The target is a DUF1934 domain-containing protein from Paenibacillus, or possibly one domain of it. Its binding site is formed mostly by β-strands and their connecting loops, with aromatic and aliphatic side chains among polar and acidic ones.

Target sequence: MPDRMQVSVTLESKQGSETTRHQYPGEWFRKDRSVYLRYKEGQDAEAVRTIIRCRPDELLITRRGAVESDQLFVRDGGRQPGSYRSPYTSFQMETDTKKLSVRAGRGRDDSDMAPPFTIEWKYEIWVNGEISGRFHNRLHIAEAGQAEAEA

Starting design, a 64-residue minibinder: MDKKEIENLVKEIIEALKKKKEEGKIDSVAVEEAIKEIEKIRKGGVSEETFKKLLKLLIKFLFS

Backbone model:
Amino acid sequence: MPDRMQVSVTLESKQGSETTRHQYPGEWFRKDRSVYLRYKEGQDAEAVRTIIRCRPDELLITRRGAVESDQLFVRDGGRQPGSYRSPYTSFQMETDTKKLSVRAGRGRDDSDMAPPFTIEWKYEIWVNGEISGRFHNRLHIAEAGQAEAEA
Amino acid sequence: MDKKEIENLVKEIIEALKKKKEEGKIDSVAVEEAIKEIEKIRKGGVSEETFKKLLKLLIKFLFS
Repeated sequence: MPDRMQVSVTLESKQGSETTRHQYPGEWFRKDRSVYLRYKEGQDAEAVRTIIRCRPDELLITRRGAVESDQLFVRDGGRQPGSYRSPYTSFQMETDTKKLSVRAGRGRDDSDMAPPFTIEWKYEIWVNGEISGRFHNRLHIAEAGQAEAEA
Repeated sequence: MDKKEIENLVKEIIEALKKKKEEGKIDSVAVEEAIKEIEKIRKGGVSEETFKKLLKLLIKFLFS
């Protein structure tokens, strides 16, 4: 089994009644006891590079480039510190994870986090001791080329 | 809380909306509605309540 492959990263995000879906080419790899996902949004000066470190009970999402942010999601870990920074503003925030689960594709072990698999998490963002938003995300990872076969 | 902080939040929200529209993540109707919401909030003046409302709106667009 390879320790690195090209993948399609599909992010579904829900906030209230609105749902958005975006797909990115990316890379999946194992390092130490973690799975990493890497992809880029935008181009040139507007590019933002995202790295997600996946572990059984936590996600660390790091963005660098046109904006920078760090968010840690820990199942049953309460509010975890994080930050956001852009040319216009910066602020500290906390994420309180209400659900974090991994589901493997058919015939695979959920604990492997090998494509295909889905990560689902629900969380709140807290700023200055107040809830500032609630979010529900689903991240689907598939080996590059397999998403096109569904047509 | 001062006027500069309010204006910086507004700039950030507008830039986030422009980027999402350019990437095809939202349409022009959603952008117009968000701009109207920004203006409605700004009518509240320079205050902590205005700052909090704008920050919640920014977070909505940054992490959706």

All structures and outcomes here come from computational predictions of the interface, not from measurements.

At the start, binder Leu55, Ile59 and Leu62 in helix 3, with Phe63 just beyond it, cover a hydrophobic patch that includes target Tyr84, Phe91, Met93, Ile125, Val127 and Phe135. Helix 1 lies against target Tyr88. Each step mutates the working design, meaning the best one so far, and only improvements are carried forward.

Step 1. What does Leu9Ile + Phe63Ser + Ser64Asn do?

Result: The modelled interaction gets much weaker. In the binder's tail, Phe63 had rested on target Gln71, Met93, Ile125 and Phe135, whereas Ser64 and Leu9 of helix 1 made only glancing contacts. The mutant cannot be placed reliably on the target. Losing the aromatic ring is the likeliest cause, though the three mutations are not separated.

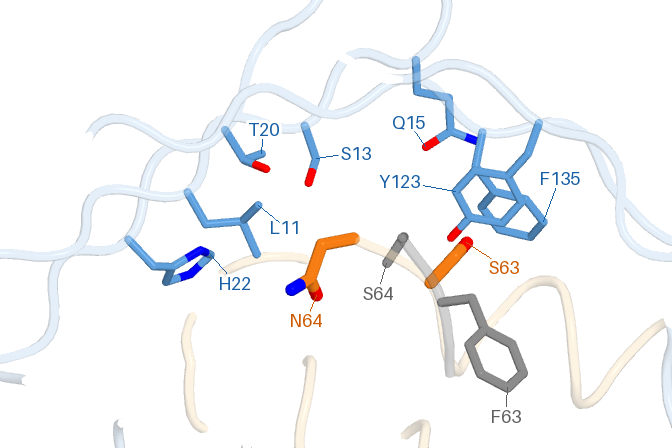
Phe63Ser + Ser64Asn near target Leu11, Gln15, Tyr123 and Phe135, with old side chains gray, new ones orange and target residues blue. The close-ups each come from a single predicted structure, whose polar contacts are dashed; the discussion ignores those that don't recur across predictions.

Step 2. How does Lys19Ile + Lys52Leu + Ser64Ile fare?

Result: It scores below the working design. Binder Ile19 in helix 1 meets target Glu46, while Ile64 lies against target Leu11 and hydrogen-bonds through its backbone to target Tyr123 and Asn137. In helix 3, however, Lys52 gives up its salt bridge to target Glu130. That loss, and the placing of nonpolar groups beside acids, may outweigh the gains.

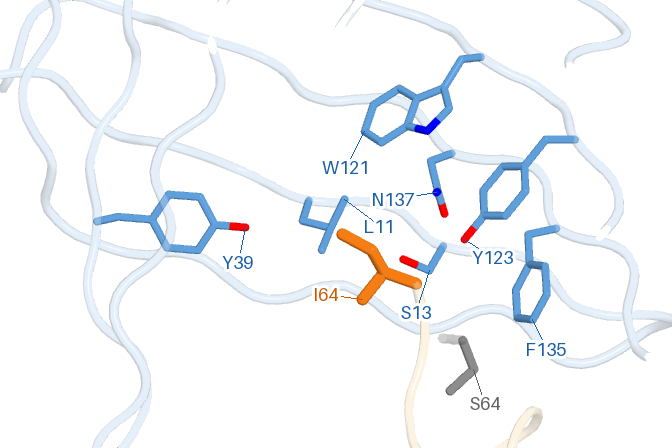
Ser64Ile near target Leu11, Tyr123, Phe135 and Asn137.

Step 3. What follows from Lys19Arg?

Result: The predicted effect is strongly positive, and Arg19 joins the working design. The lysine had no stable contact, but arginine brushes target Glu46, Ala66, Val67 and Tyr84. Binder Glu23 gains a hydrogen bond to the backbone of target Gly42. Arginine's long, positive side chain plausibly suits this acidic region, where binder Glu15 now also approaches target Glu46, although such light contacts do not fully explain so large a gain.

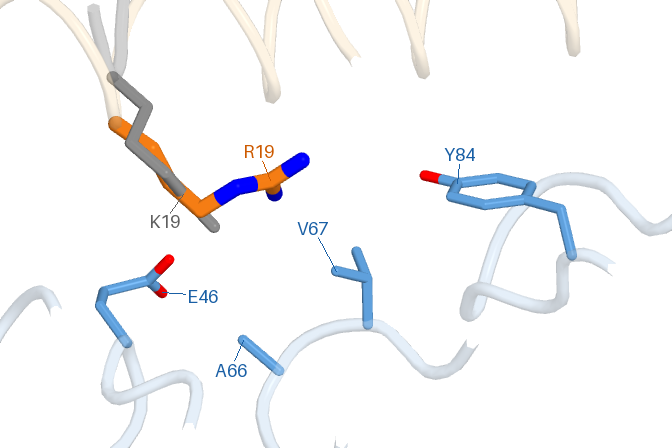
Lys19Arg beside target Glu46, Ala66, Val67 and Tyr84.

Step 4. How does the design respond to Leu58Thr + Lys60Gln + Leu62Phe in helix 3?

Result: Predicted binding diminishes sharply. Gln60 keeps a backbone hydrogen bond to target Gln15 but lacks lysine's salt bridge to target Glu18. Thr58 only grazes target Tyr84, while Phe62 adds contact with target Val67. Lost charge, added polarity and added bulk could each contribute.

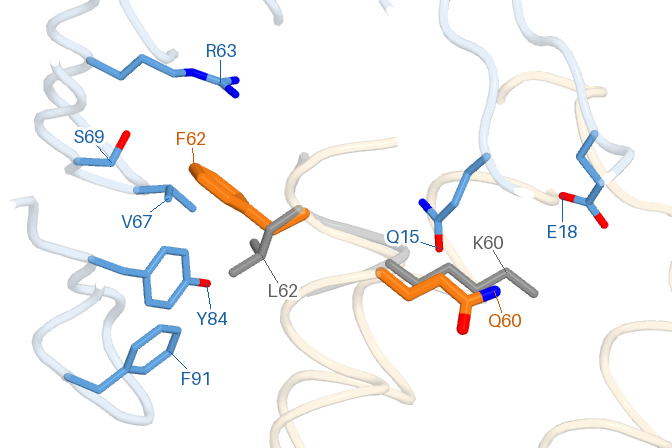
Leu62Phe + Lys60Gln with target Gln15, Glu18, Val67 and Tyr84.

Step 5. What is the effect of Asn8Gly in helix 1?

Result: It scores above the working design and is kept. Asn8 had leaned on target Tyr88, whereas glycine only skims target Tyr88 and Thr89. The asparagine contact appears dispensable, but the contacts do not explain why removing it helps.

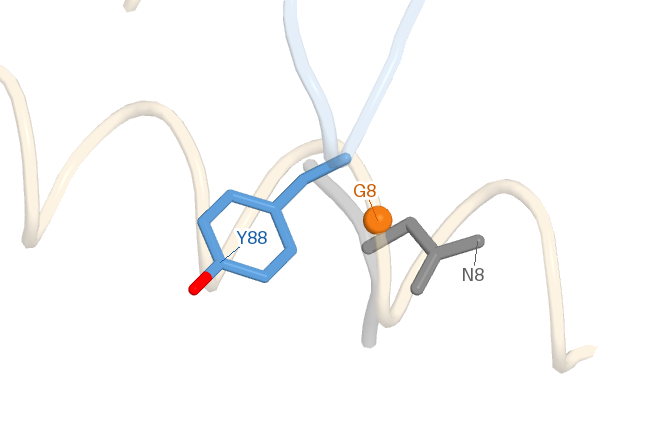
Asn8Gly next to target Tyr88.

Step 6. What happens with Lys25Gln, in the loop after helix 1?

Result: Predicted binding is about the same, so Lys25 stays. Lysine forms a salt bridge with target Glu41 and a hydrogen bond with target Tyr24. Glutamine instead bonds to the backbone of target Arg21, still resting on target His22. One set of polar contacts seems to substitute for the other.

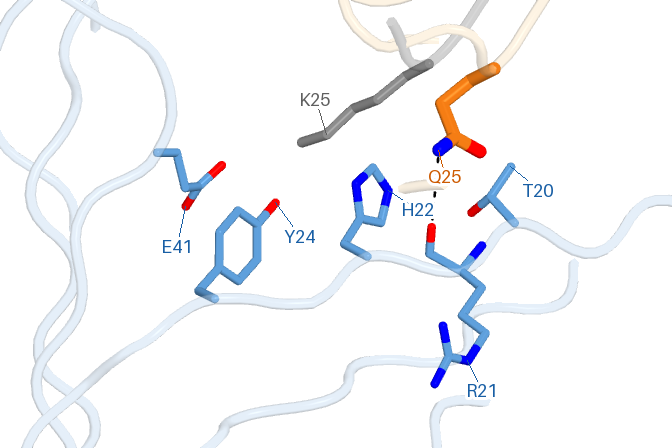
Lys25Gln among target Arg21, His22, Tyr24 and Glu41.

Step 7. How does Glu12Ala + Glu22Asn + Leu62Ala compare?

Result: The modelled interaction gets stronger, and all three mutations are carried forward. In helix 1, Ala12 gives up hydrogen bonds to target Tyr84 and Ser86, and Asn22 removes a negative charge near target Glu46. Ala62 still touches target Tyr84 and gains a backbone hydrogen bond to target Arg63.

Elsewhere, binder Arg19 now forms a salt bridge with target Glu46, and binder Leu58 settles onto target Tyr84 and Phe91. Smaller side chains and less negative charge may let the helices seat better, but no single mutation can be credited.

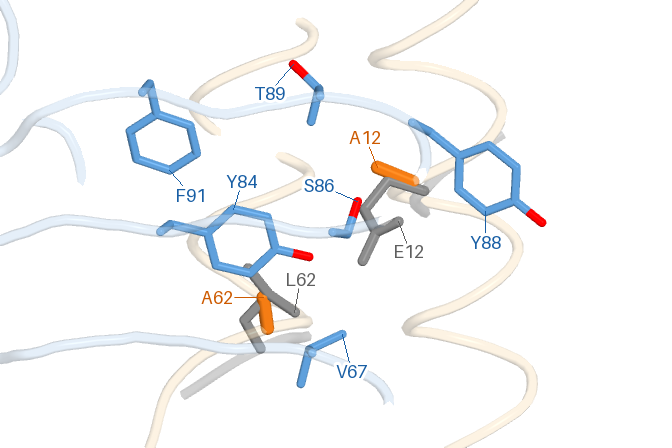
Glu12Ala + Leu62Ala near target Val67, Tyr84, Ser86 and Phe91.

Step 8. What does Lys25Gln do in this new background?

Result: The predicted effect is neutral, and the mutation is not adopted. Glutamine again exchanges bonds to target Tyr24 and Glu41 for one to the backbone of target Arg21. Binder Glu23 also switches its hydrogen bond from target Gly42 to His22, suggesting that this polar region accepts alternative partners.

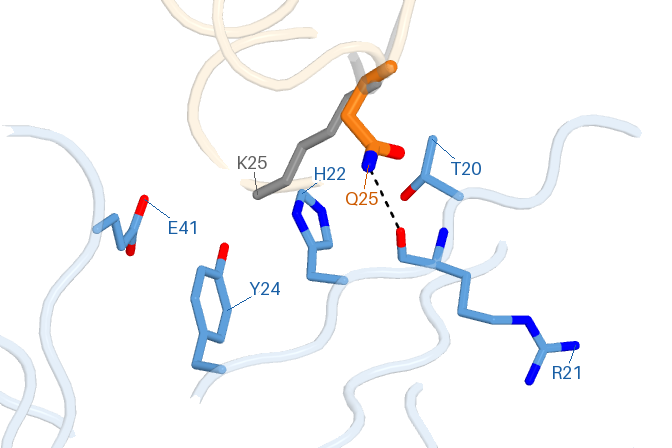
Lys25Gln with target Thr20, Arg21, His22, Tyr24 and Glu41.

Step 9. What comes of Leu58Tyr in helix 3?

Result: It scores far below the working design. Tyrosine retains contact with target Tyr84 and Phe91, hydrogen-bonds to the former and reaches target Thr89. Yet binder Arg19 loses its salt bridge to target Glu46. Leucine's size and shape probably fit this spot better, so that the ring wins local contacts at a cost to the wider interface.

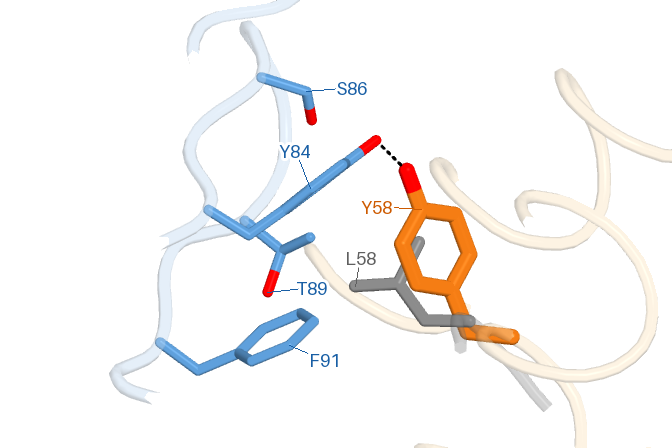
Leu58Tyr against target Tyr84, Ser86, Thr89 and Phe91.

Step 10. How does Lys56Arg, also in helix 3, turn out?

Result: The modelled interaction is essentially unchanged, and Lys56 remains. Arginine keeps the contact with target Ser132 but not the salt bridge to target Glu130, which suggests that this particular bridge contributes little.

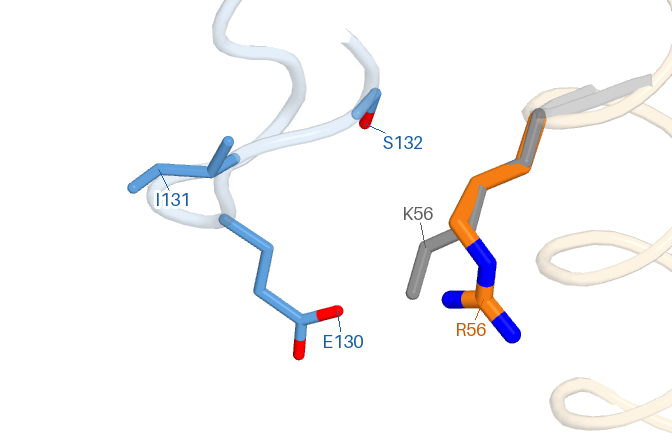
Lys56Arg beside target Glu130, Ile131 and Ser132.

Step 11. What is the outcome of Leu9Tyr + Leu58Phe + Ser64Tyr?

Result: The predicted effect is strongly negative. Binder Tyr9 makes only light contact, Phe58 keeps leucine's partners, and Tyr64 adds packing with target Leu11 and Arg63 and a hydrogen bond to target Tyr39. Meanwhile, binder Glu23 and Lys25 lose their bonds to target Gly42 and Glu41, respectively. As in step 9, a ring at position 58 may disturb the fit, though here it is not tested alone.

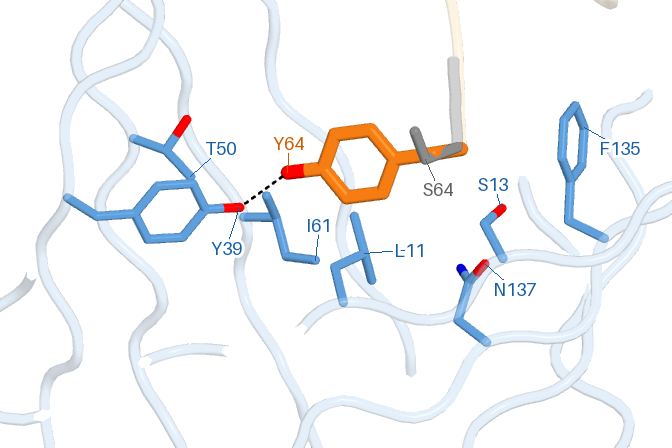
Ser64Tyr near target Leu11, Tyr39, Phe135 and Asn137.

Step 12. Where does Ile6Val + Glu23Asn + Lys25Gln leave the design?

Result: It scores about level with the working design and is not kept. Neither residue at binder position 6 engages the target. Asn23 replaces a like-charge encounter with target Glu41 by a hydrogen bond, but Gln25 lacks the salt bridge to that same acid. Since Lys25Gln alone is neutral, the other two mutations together appear to add little.

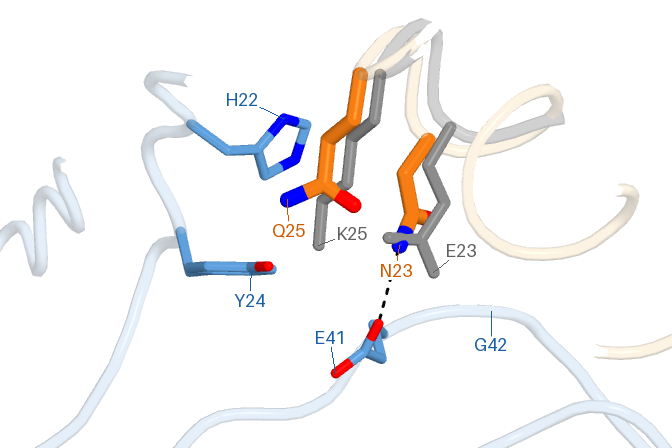
Glu23Asn + Lys25Gln by target His22, Tyr24, Glu41 and Gly42.

Step 13. What about Asn22Arg + Glu23Asn + Lys25Gln?

Result: Predicted binding hardly moves, so the working design stands. Arg22 forms a salt bridge with target Glu46 where asparagine had no lasting contact, and Asn23 again bonds to target Glu41. Gln25 now only brushes target Thr20, His22 and Tyr24. These gains and losses may cancel.

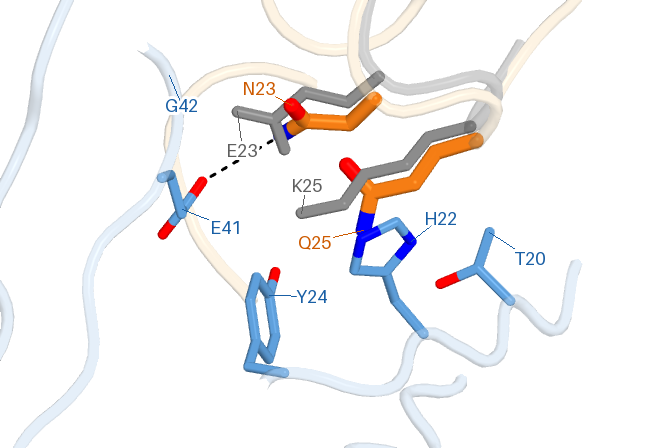
Glu23Asn + Lys25Gln with target Thr20, His22, Tyr24 and Glu41.

Step 14. What does Lys11Gly + Leu58Tyr + Phe63Tyr bring?

Result: The modelled interaction becomes far weaker. Gly11 in helix 1 loses lysine's contact with target Tyr88. Tyr58 hydrogen-bonds to target Tyr84 and Ser86 but leaves target Phe91, while Tyr63 bonds to target Gln71 but leaves target Met93. The whole binder shifts, and the new hydrogen bonds apparently cannot replace the hydrophobic fit. Leu58Tyr is very costly alone, so the share of the other two is uncertain.

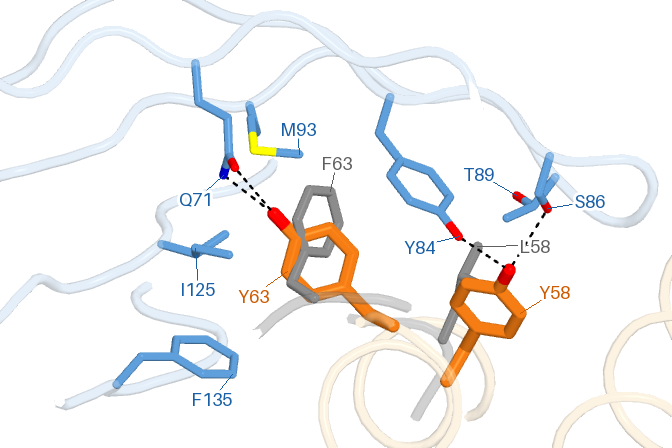
Phe63Tyr + Leu58Tyr among target Gln71, Tyr84, Ser86, Met93 and Phe135.

Step 15. How does Phe61His in helix 3 perform?

Result: It scores about the same, and Phe61 is retained. Neither side chain makes sustained contact with the target, which probably explains the tolerance, even though some polar bonds elsewhere rearrange.

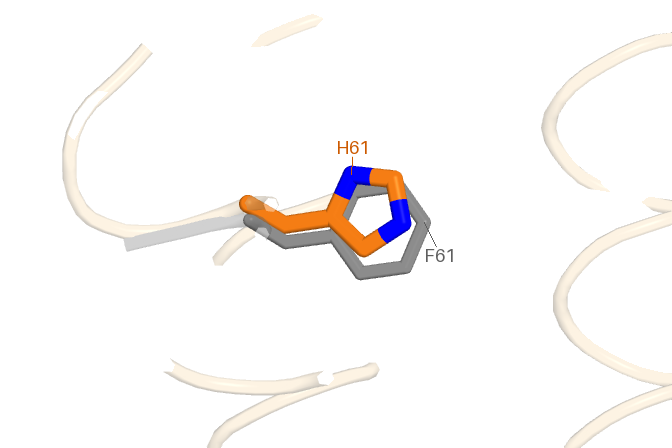
Phe61His, with no target residue close enough to be drawn.

Step 16. What results from Leu9Tyr + Lys56Arg + Phe63Ile?

Result: The combination is predicted to diminish binding greatly. Ile63 still reaches target Met93 and Ile125 but loses target Gln71, Tyr84 and Phe135, and neighbouring Ser64 loses its backbone bonds to target Tyr123 and Asn137. Binder Tyr9 remains marginal and Lys56Arg alone is neutral, so the missing ring is the leading suspect.

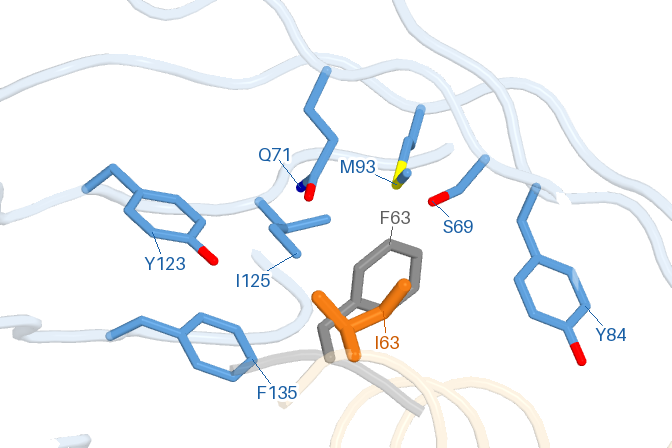
Phe63Ile surrounded by target Gln71, Tyr84, Met93, Ile125 and Phe135.

Step 17. What is the effect of Ala62Phe + Phe63Leu + Ser64Gly?

Result: The predicted effect is negative. Phe62 spreads over target Arg63, Val67, Ser69 and Tyr84 but lacks alanine's backbone hydrogen bond. Leu63 holds only target Ile125 and Phe135, and Gly64 loses the bonds to target Tyr123 and Asn137. A ring at binder position 62 does not seem to make up for these losses in the tail.

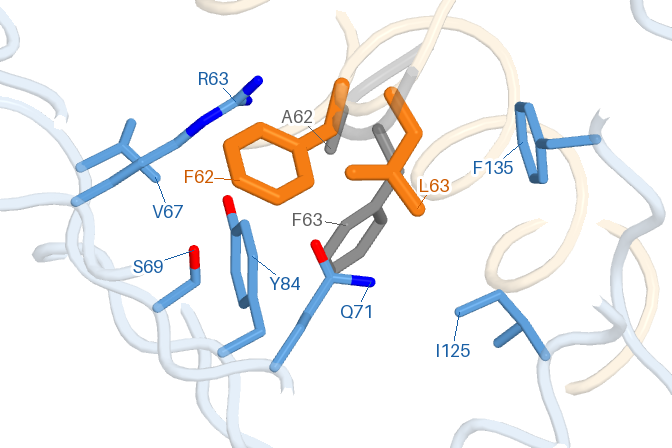
Phe63Leu + Ala62Phe near target Arg63, Val67, Tyr84, Ile125 and Phe135.

The best design overall is the one from step 7. It carries Asn8Gly + Glu12Ala + Lys19Arg + Glu22Asn + Leu62Ala, scores far above the start and has a confidently predicted interface.

Final sequence: MDKKEIEGLVKAIIEALKRKKNEGKIDSVAVEEAIKEIEKIRKGGVSEETFKKLLKLLIKFAFS

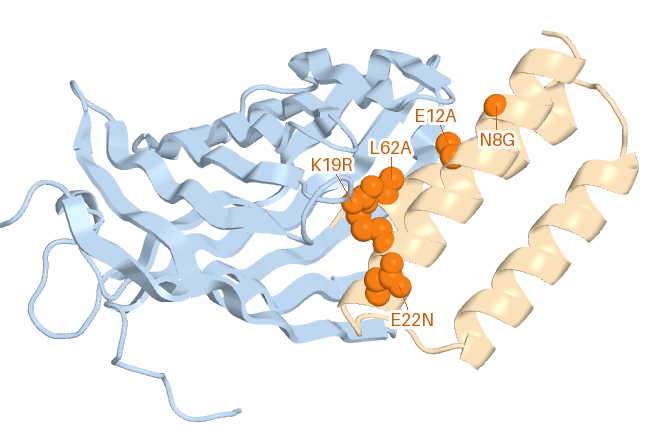
The whole final complex, with the target pale blue, the binder pale orange and side chains that differ from the start as orange spheres.

Against this target, the predictions favor a closely fitted hydrophobic face. Binder Leu55, Leu58, Ile59 and Phe63 cover target Tyr84, Phe91, Met93, Ile125, Val127 and Phe135. Position 63 appears to need phenylalanine, since every step that replaces it scores lower, although always with other mutations present. Position 58 does best with leucine. Small residues suit position 8 and, as part of a combined change, positions 12 and 62.

Around that face, the predictions favor arginine at binder position 19, opposite target Glu46, which is the clearest single gain. The final model also keeps binder Lys11 and Glu15 on target Tyr88, binder Lys52 paired with target Glu130, and the tail's backbone bonded to target Gln15, Tyr123 and Asn137. Binder positions 22, 23, 25 and 56 accept the other polar residues tried, while positions 6 and 61 have no steady role at the interface.

The changes to avoid are an aromatic residue at binder position 58, the replacement of Phe63 and, more tentatively, extra bulk at 62 or 64. Larger side chains often add local contacts in these models while the interface as a whole scores lower.